Designing a minibinder against a MarR family regulator

How does a small protein cover a surface where greasy and polar groups sit side by side? It has to bury methionines, leucines and valines while leaving nearby charges and hydroxyls with either a partner or access to water. That is the problem at this mostly helical site on a DNA-binding MarR family transcriptional regulator from Alphaproteobacteria.

The target sequence: MDPILSPHPVPRPERPADPTASLVRSMRRIAQAIDVRSREIARLSGLTLPQLIVLQSVRSLGEVTTQAISRDAAMSAPTVVGVLDKLEAKGLVVRYRSTRDRRVVHVRTTEAGQAALADSPDLLGEGFIAAFGQLPVERRRDLAEALDVLAGFMVGAAPQG

The starting minibinder, 65 residues long: EPPLSYGEAFFLSLDFLEKNPVSSEKTLKKLAEAFSLIILGEEKYTRKEALDILNKILEEGRREQ

Each step makes one or more substitutions in the incumbent, the best binder so far, and is judged against it. Every gain, loss and tie below, like every structure, is a computational estimate rather than a measurement.

1. What does S5D+L14M+L17R do to the binder's first helix and the loop before it? The result is about level by the score, so the starting design stays. Binder S5 hydrogen-bonds to target D35, whereas aspartate sets a like charge beside it. Binder M14 keeps leucine's contact with target M27 but loses M154, which binder R17 only grazes. Meanwhile binder F11 trades target V24 for M27. The individual effects cannot be separated.

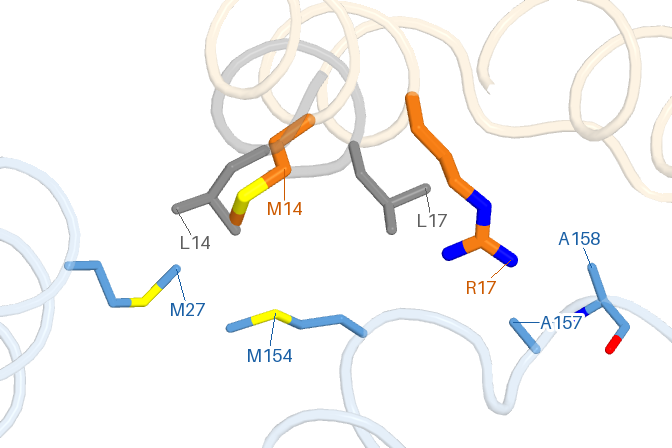
L14M and L17R near target M27 and M154, with old side chains in gray, new ones in orange and target residues in blue. Here and below, any dashes link polar atoms that lie close in one sampled model; only those that persist from model to model count as bonds in the text.

2. How does A32E fare in the binder's second helix? It is superior by the score and becomes the incumbent. Alanine has no steady contact, while glutamate lies against target V155, so its extra reach probably helps. The first helix adjusts too: binder F11 exchanges target V24 for M27 and A31, and binder L14 and L17 lose target M27 and M154, respectively.

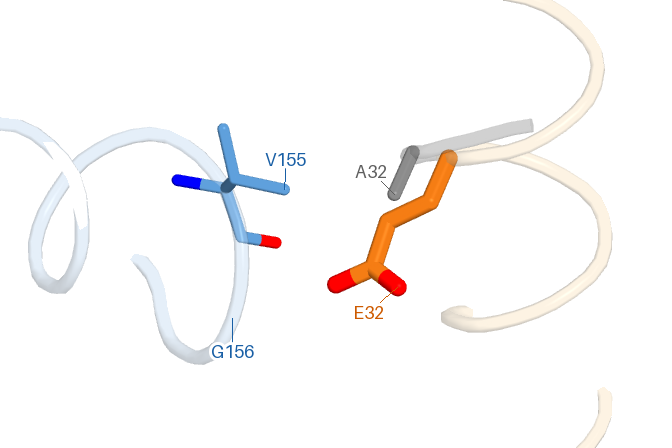
A32E beside target V155 and G156.

3. What comes of L37Y, further along the second helix? By the score it is inferior, and leucine stays. Both residues hydrogen-bond to target T79 through their backbone, but tyrosine loses leucine's packing against target P78 and T79. The large, flat ring seems unable to settle where the smaller side chain sits.

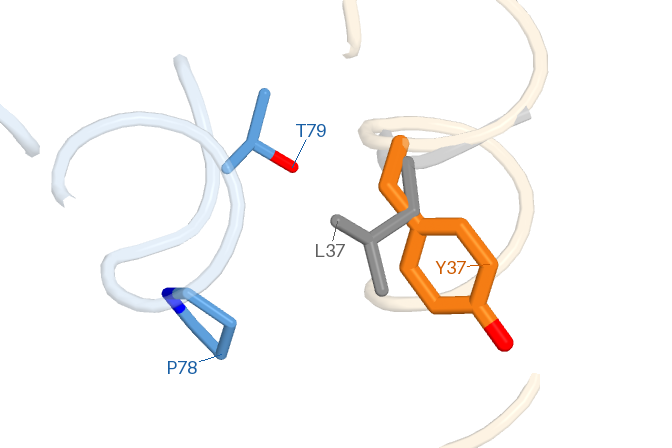
L37Y next to target P78 and T79.

4. And S36T, one position earlier? This substitution is far inferior by the score and is dropped. Binder S36 nestles against target S76 and hydrogen-bonds to its backbone, its side chain and target T79. With threonine, the binder cannot be placed reliably on the target. The hydroxyl survives, so the added methyl may crowd a tight polar junction, though no dependable structure confirms this.

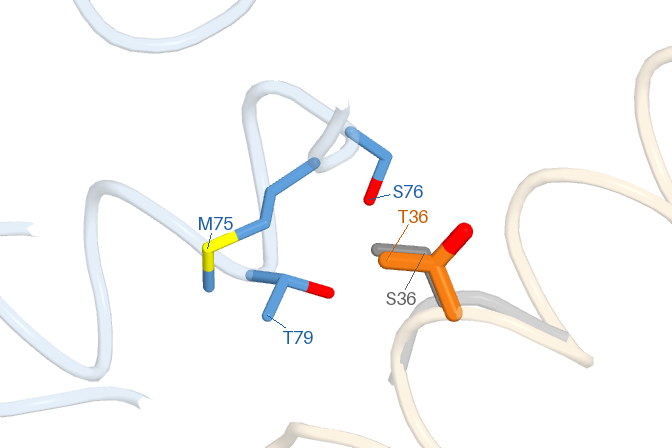
S36T with target M75, S76 and T79.

5. What is the effect of Y6F, at the start of the first helix? It proves inferior by the score, and the incumbent stands. Tyrosine rests against target S38, L49 and P50. Phenylalanine keeps L49 and the backbone hydrogen bond to target D35, but leaves S38 and P50 for target I34. Binder L37 also loses target P78. The hydroxyl may help position the ring, although it shows no hydrogen bond of its own to the target.

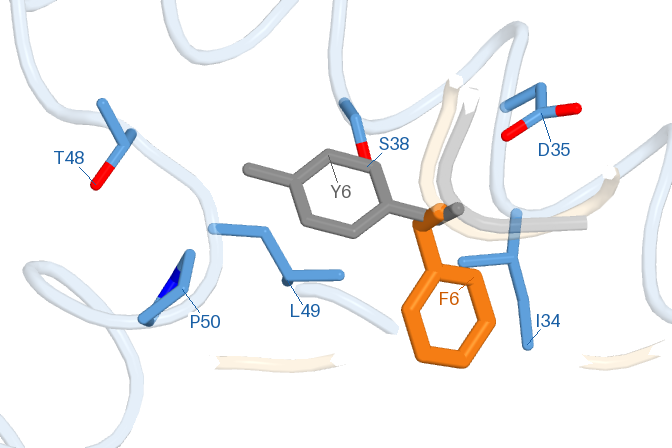
Y6F among target I34, D35, S38, L49 and P50.

6. How does Y6Q compare? Glutamine is far inferior by the score and is not kept. It offers a polar tip without a ring, and no trustworthy arrangement of the complex emerges. Losing tyrosine's broad contact with target S38, L49 and P50 is a plausible cause.

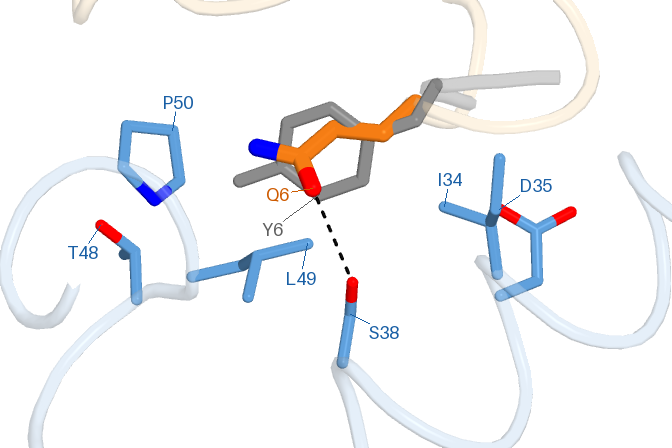
Y6Q near target D35, S38, L49 and P50.

7. What about the shorter amide, Y6N? It too is far inferior by the score, so tyrosine remains. The binder's placement is again too uncertain for contacts to be read. Together, the two amides suggest that polarity cannot stand in for an aromatic surface here.

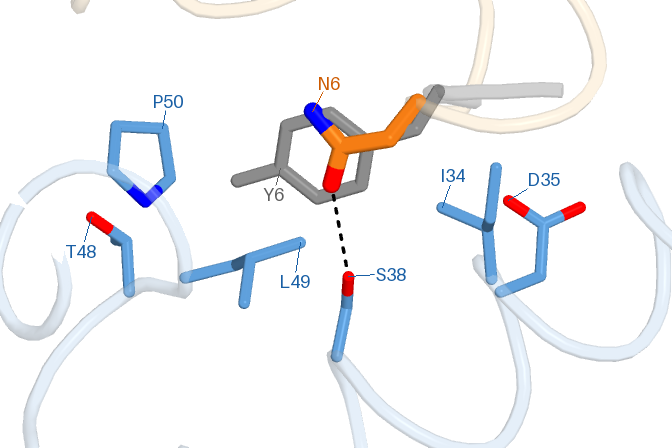
Y6N near target D35, S38, L49 and P50.

8. What happens with L40W, late in the second helix? The design is superior by the score and takes over as incumbent. Leucine touches target P50 and M75, and tryptophan keeps both while extending to target L49. These are all nonpolar side chains, and the wide indole ring probably shields more of them from water.

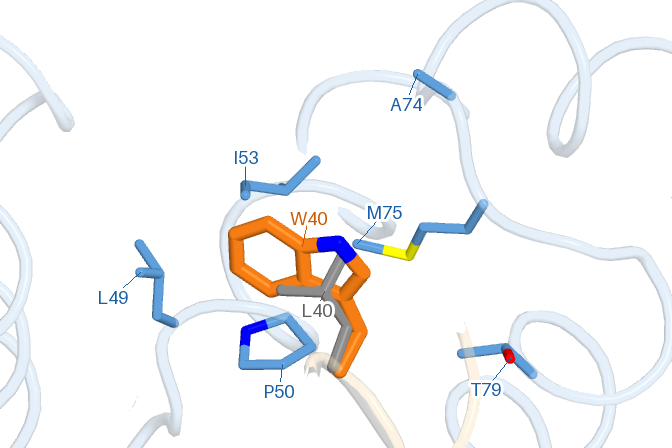
L40W against target L49, P50 and M75.

9. Where does L28M, early in the second helix, leave the design? It is roughly tied by the score, and leucine is retained. In the incumbent, binder L28 only brushes target V155 and A158, and methionine finds no lasting contact. Binder F10 also loses target M154. Position 28 appears too peripheral for this exchange to matter much.

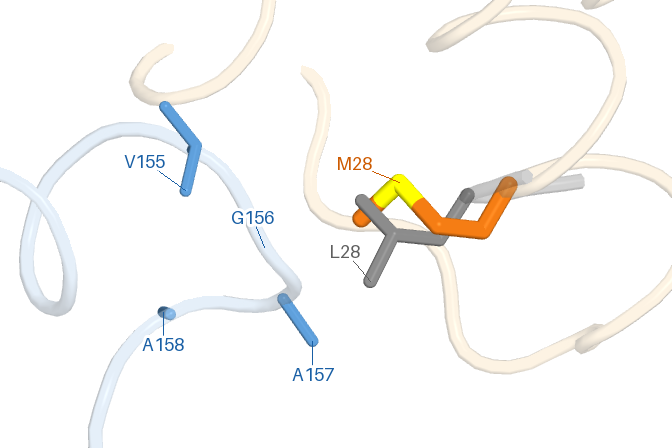
L28M near target V155, G156, A157 and A158.

10. What does L37Q bring to the second helix? The two designs are comparable by the score, so the incumbent holds. The backbone hydrogen bond to target T79 persists, while leucine's packing against that threonine gives way to a side-chain hydrogen bond from glutamine. One kind of contact seems to compensate for the other.

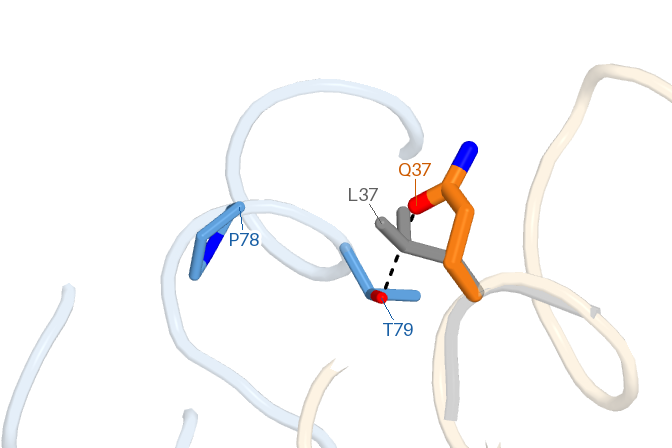
L37Q beside target P78 and T79.

11. How does S13T+E25P+L37Q, spanning both helices, turn out? It is superior by the score, and all three substitutions enter the incumbent. Binder Q37 again hydrogen-bonds to target T79, and binder W40 now reaches target I53. Positions 13 and 25 have no steady target contact before or after. Since L37Q alone is neutral, one or both of the others probably contribute, perhaps by adjusting the binder's fold. Proline can suit the beginning of a helix, but the contacts do not settle the cause.

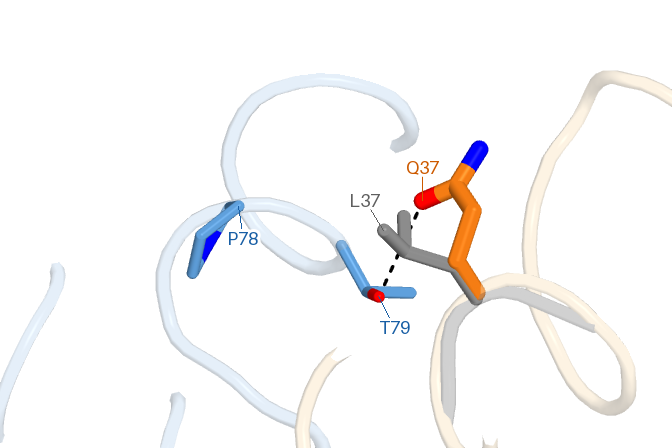
L37Q with target P78 and T79.

12. What follows from W40I? Isoleucine is far inferior by the score, and tryptophan stays. The smaller side chain holds on to target P50 and M75 but gives up L49 and I53, presumably leaving part of the hydrophobic patch uncovered. Its branch next to the backbone may also sit awkwardly in the helix.

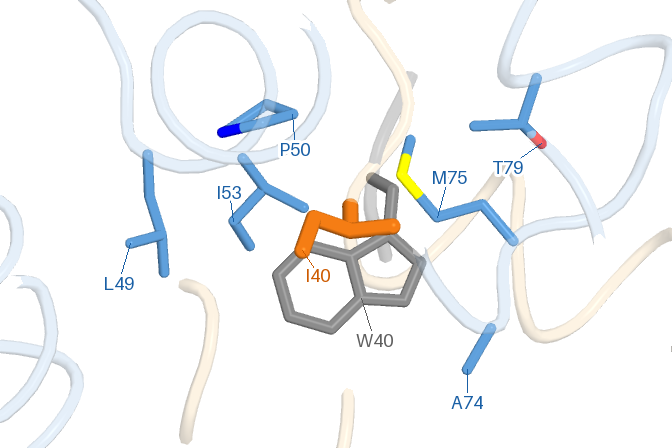
W40I among target L49, P50, I53 and M75.

13. How does the first helix respond to F11M? The design is essentially unchanged by the score, and the substitution is not adopted. Phenylalanine lies across target M27, R28 and A31. Methionine keeps the last two, while binder L14 picks up target M27. A flexible nonpolar chain appears adequate here, perhaps because its neighbor covers what it leaves.

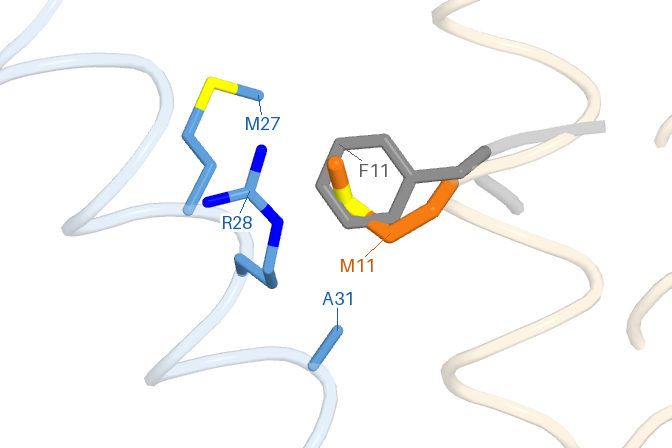
F11M facing target M27, R28 and A31.

14. And the same exchange next door, F10M? This is also about even by the score, leaving the incumbent in place. Phenylalanine contacts target M27 and M154, whereas methionine meets target I34 instead. The surface seems to offer alternative hydrophobic partners of similar value.

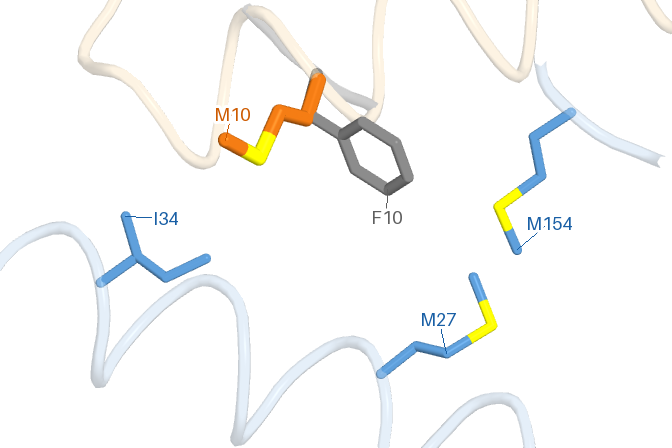
F10M with target M27, I34 and M154.

15. What does Y6F do in the present incumbent? This time it is far inferior by the score and is again discarded. The backbone hydrogen bond to target D35 remains, but the ring leaves target S38, L49 and P50 and touches only I34. In step 5 it still holds L49, which may explain the heavier penalty now. The cost of a substitution can depend on the rest of the sequence.

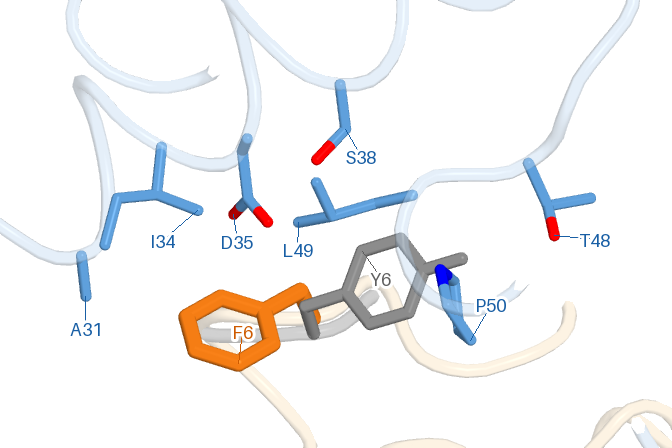
Y6F among target I34, D35, S38, L49 and P50.

16. How does F11Y play out in the first helix? By the score it is far inferior, so phenylalanine is kept. Tyrosine retains target R28 but loses M27 and A31, and binder F10 parts from target M154. Given that methionine is tolerated, the likely trouble is fitting an extra polar hydroxyl against a largely nonpolar surface.

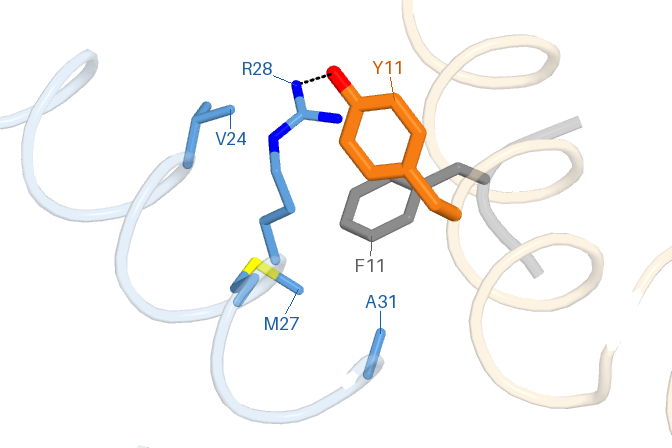
F11Y near target V24, M27, R28 and A31.

17. What does a different ring, Y6H, give? Histidine is inferior by the score and is set aside. It preserves the backbone hydrogen bond to target D35 and the contact with target P50, but loses S38 and L49. The smaller ring apparently spans only part of the surface that tyrosine covers.

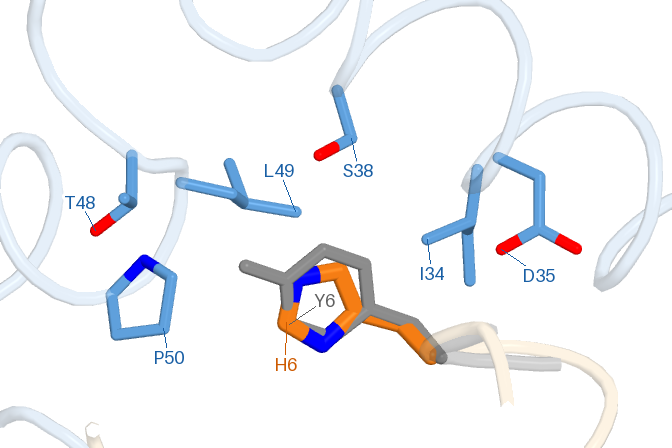
Y6H beside target D35, S38, L49 and P50.

18. What happens when W40L restores the starting residue? The reversal is inferior by the score, and tryptophan remains. Like isoleucine, leucine touches target P50 and M75 without reaching L49 or I53, which supports the idea that coverage matters. The contacts do not explain why leucine suffers less, though it is generally the better helix former.

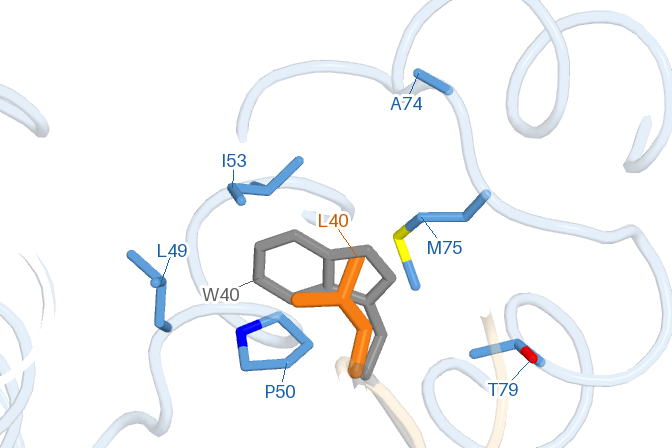
W40L among target L49, P50, I53 and M75.

19. How does E42D fare in the loop after the second helix? It comes out inferior by the score and is not carried forward. Glutamate hydrogen-bonds to target Q51 and lies along both Q51 and K86. Aspartate keeps that bond and the K86 contact and adds a hydrogen bond to target T48, but loses the packing against Q51. With the charge unchanged, length appears to count for more than the added bond.

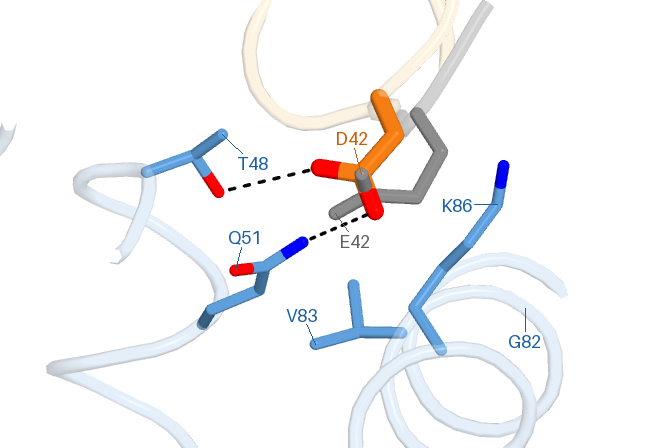
E42D with target T48, Q51 and K86.

The best design overall is the incumbent from step 11, which carries S13T+E25P+A32E+L37Q+L40W. It is far superior to the start by the score, and its interface is predicted with confidence.

Its sequence: EPPLSYGEAFFLTLDFLEKNPVSSPKTLKKLEEAFSQIIWGEEKYTRKEALDILNKILEEGRREQ

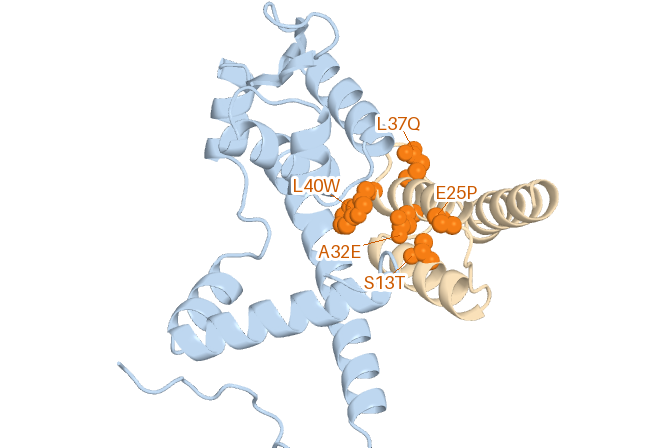
The whole final complex, with the target in pale blue, the binder in pale orange and side chains that differ from the start as orange spheres.

What does this target want from a binder? The predictions favor two large aromatic side chains around target L49 and P50, one from each binder helix. Tyrosine at position 6 also meets target S38, and tryptophan at position 40 extends over target I53 and M75. Binder positions 10 and 11 supply nonpolar cover around target M27, A31 and M154, with methionine an acceptable alternative to phenylalanine at either one singly.

The favored polar contacts depend on size and reach. Binder S5 and the backbone of Y6 and G7 hydrogen-bond to target D35, while a small serine at binder position 36 links target S76 and T79. Glutamine at 37 also bonds to target T79, though on its own it merely matches leucine. Glutamate suits position 32, where it reaches the backbone of target G156 in the final model, and position 42, beside target Q51 and K86.

The predictions argue against smaller side chains at binder positions 6, 40 and 42, tyrosine at 11 or 37, and threonine at 36. Even conservative substitutions deserve caution: removing a hydroxyl at 6, adding one at 11 or adding a methyl at 36 can each carry a large predicted cost.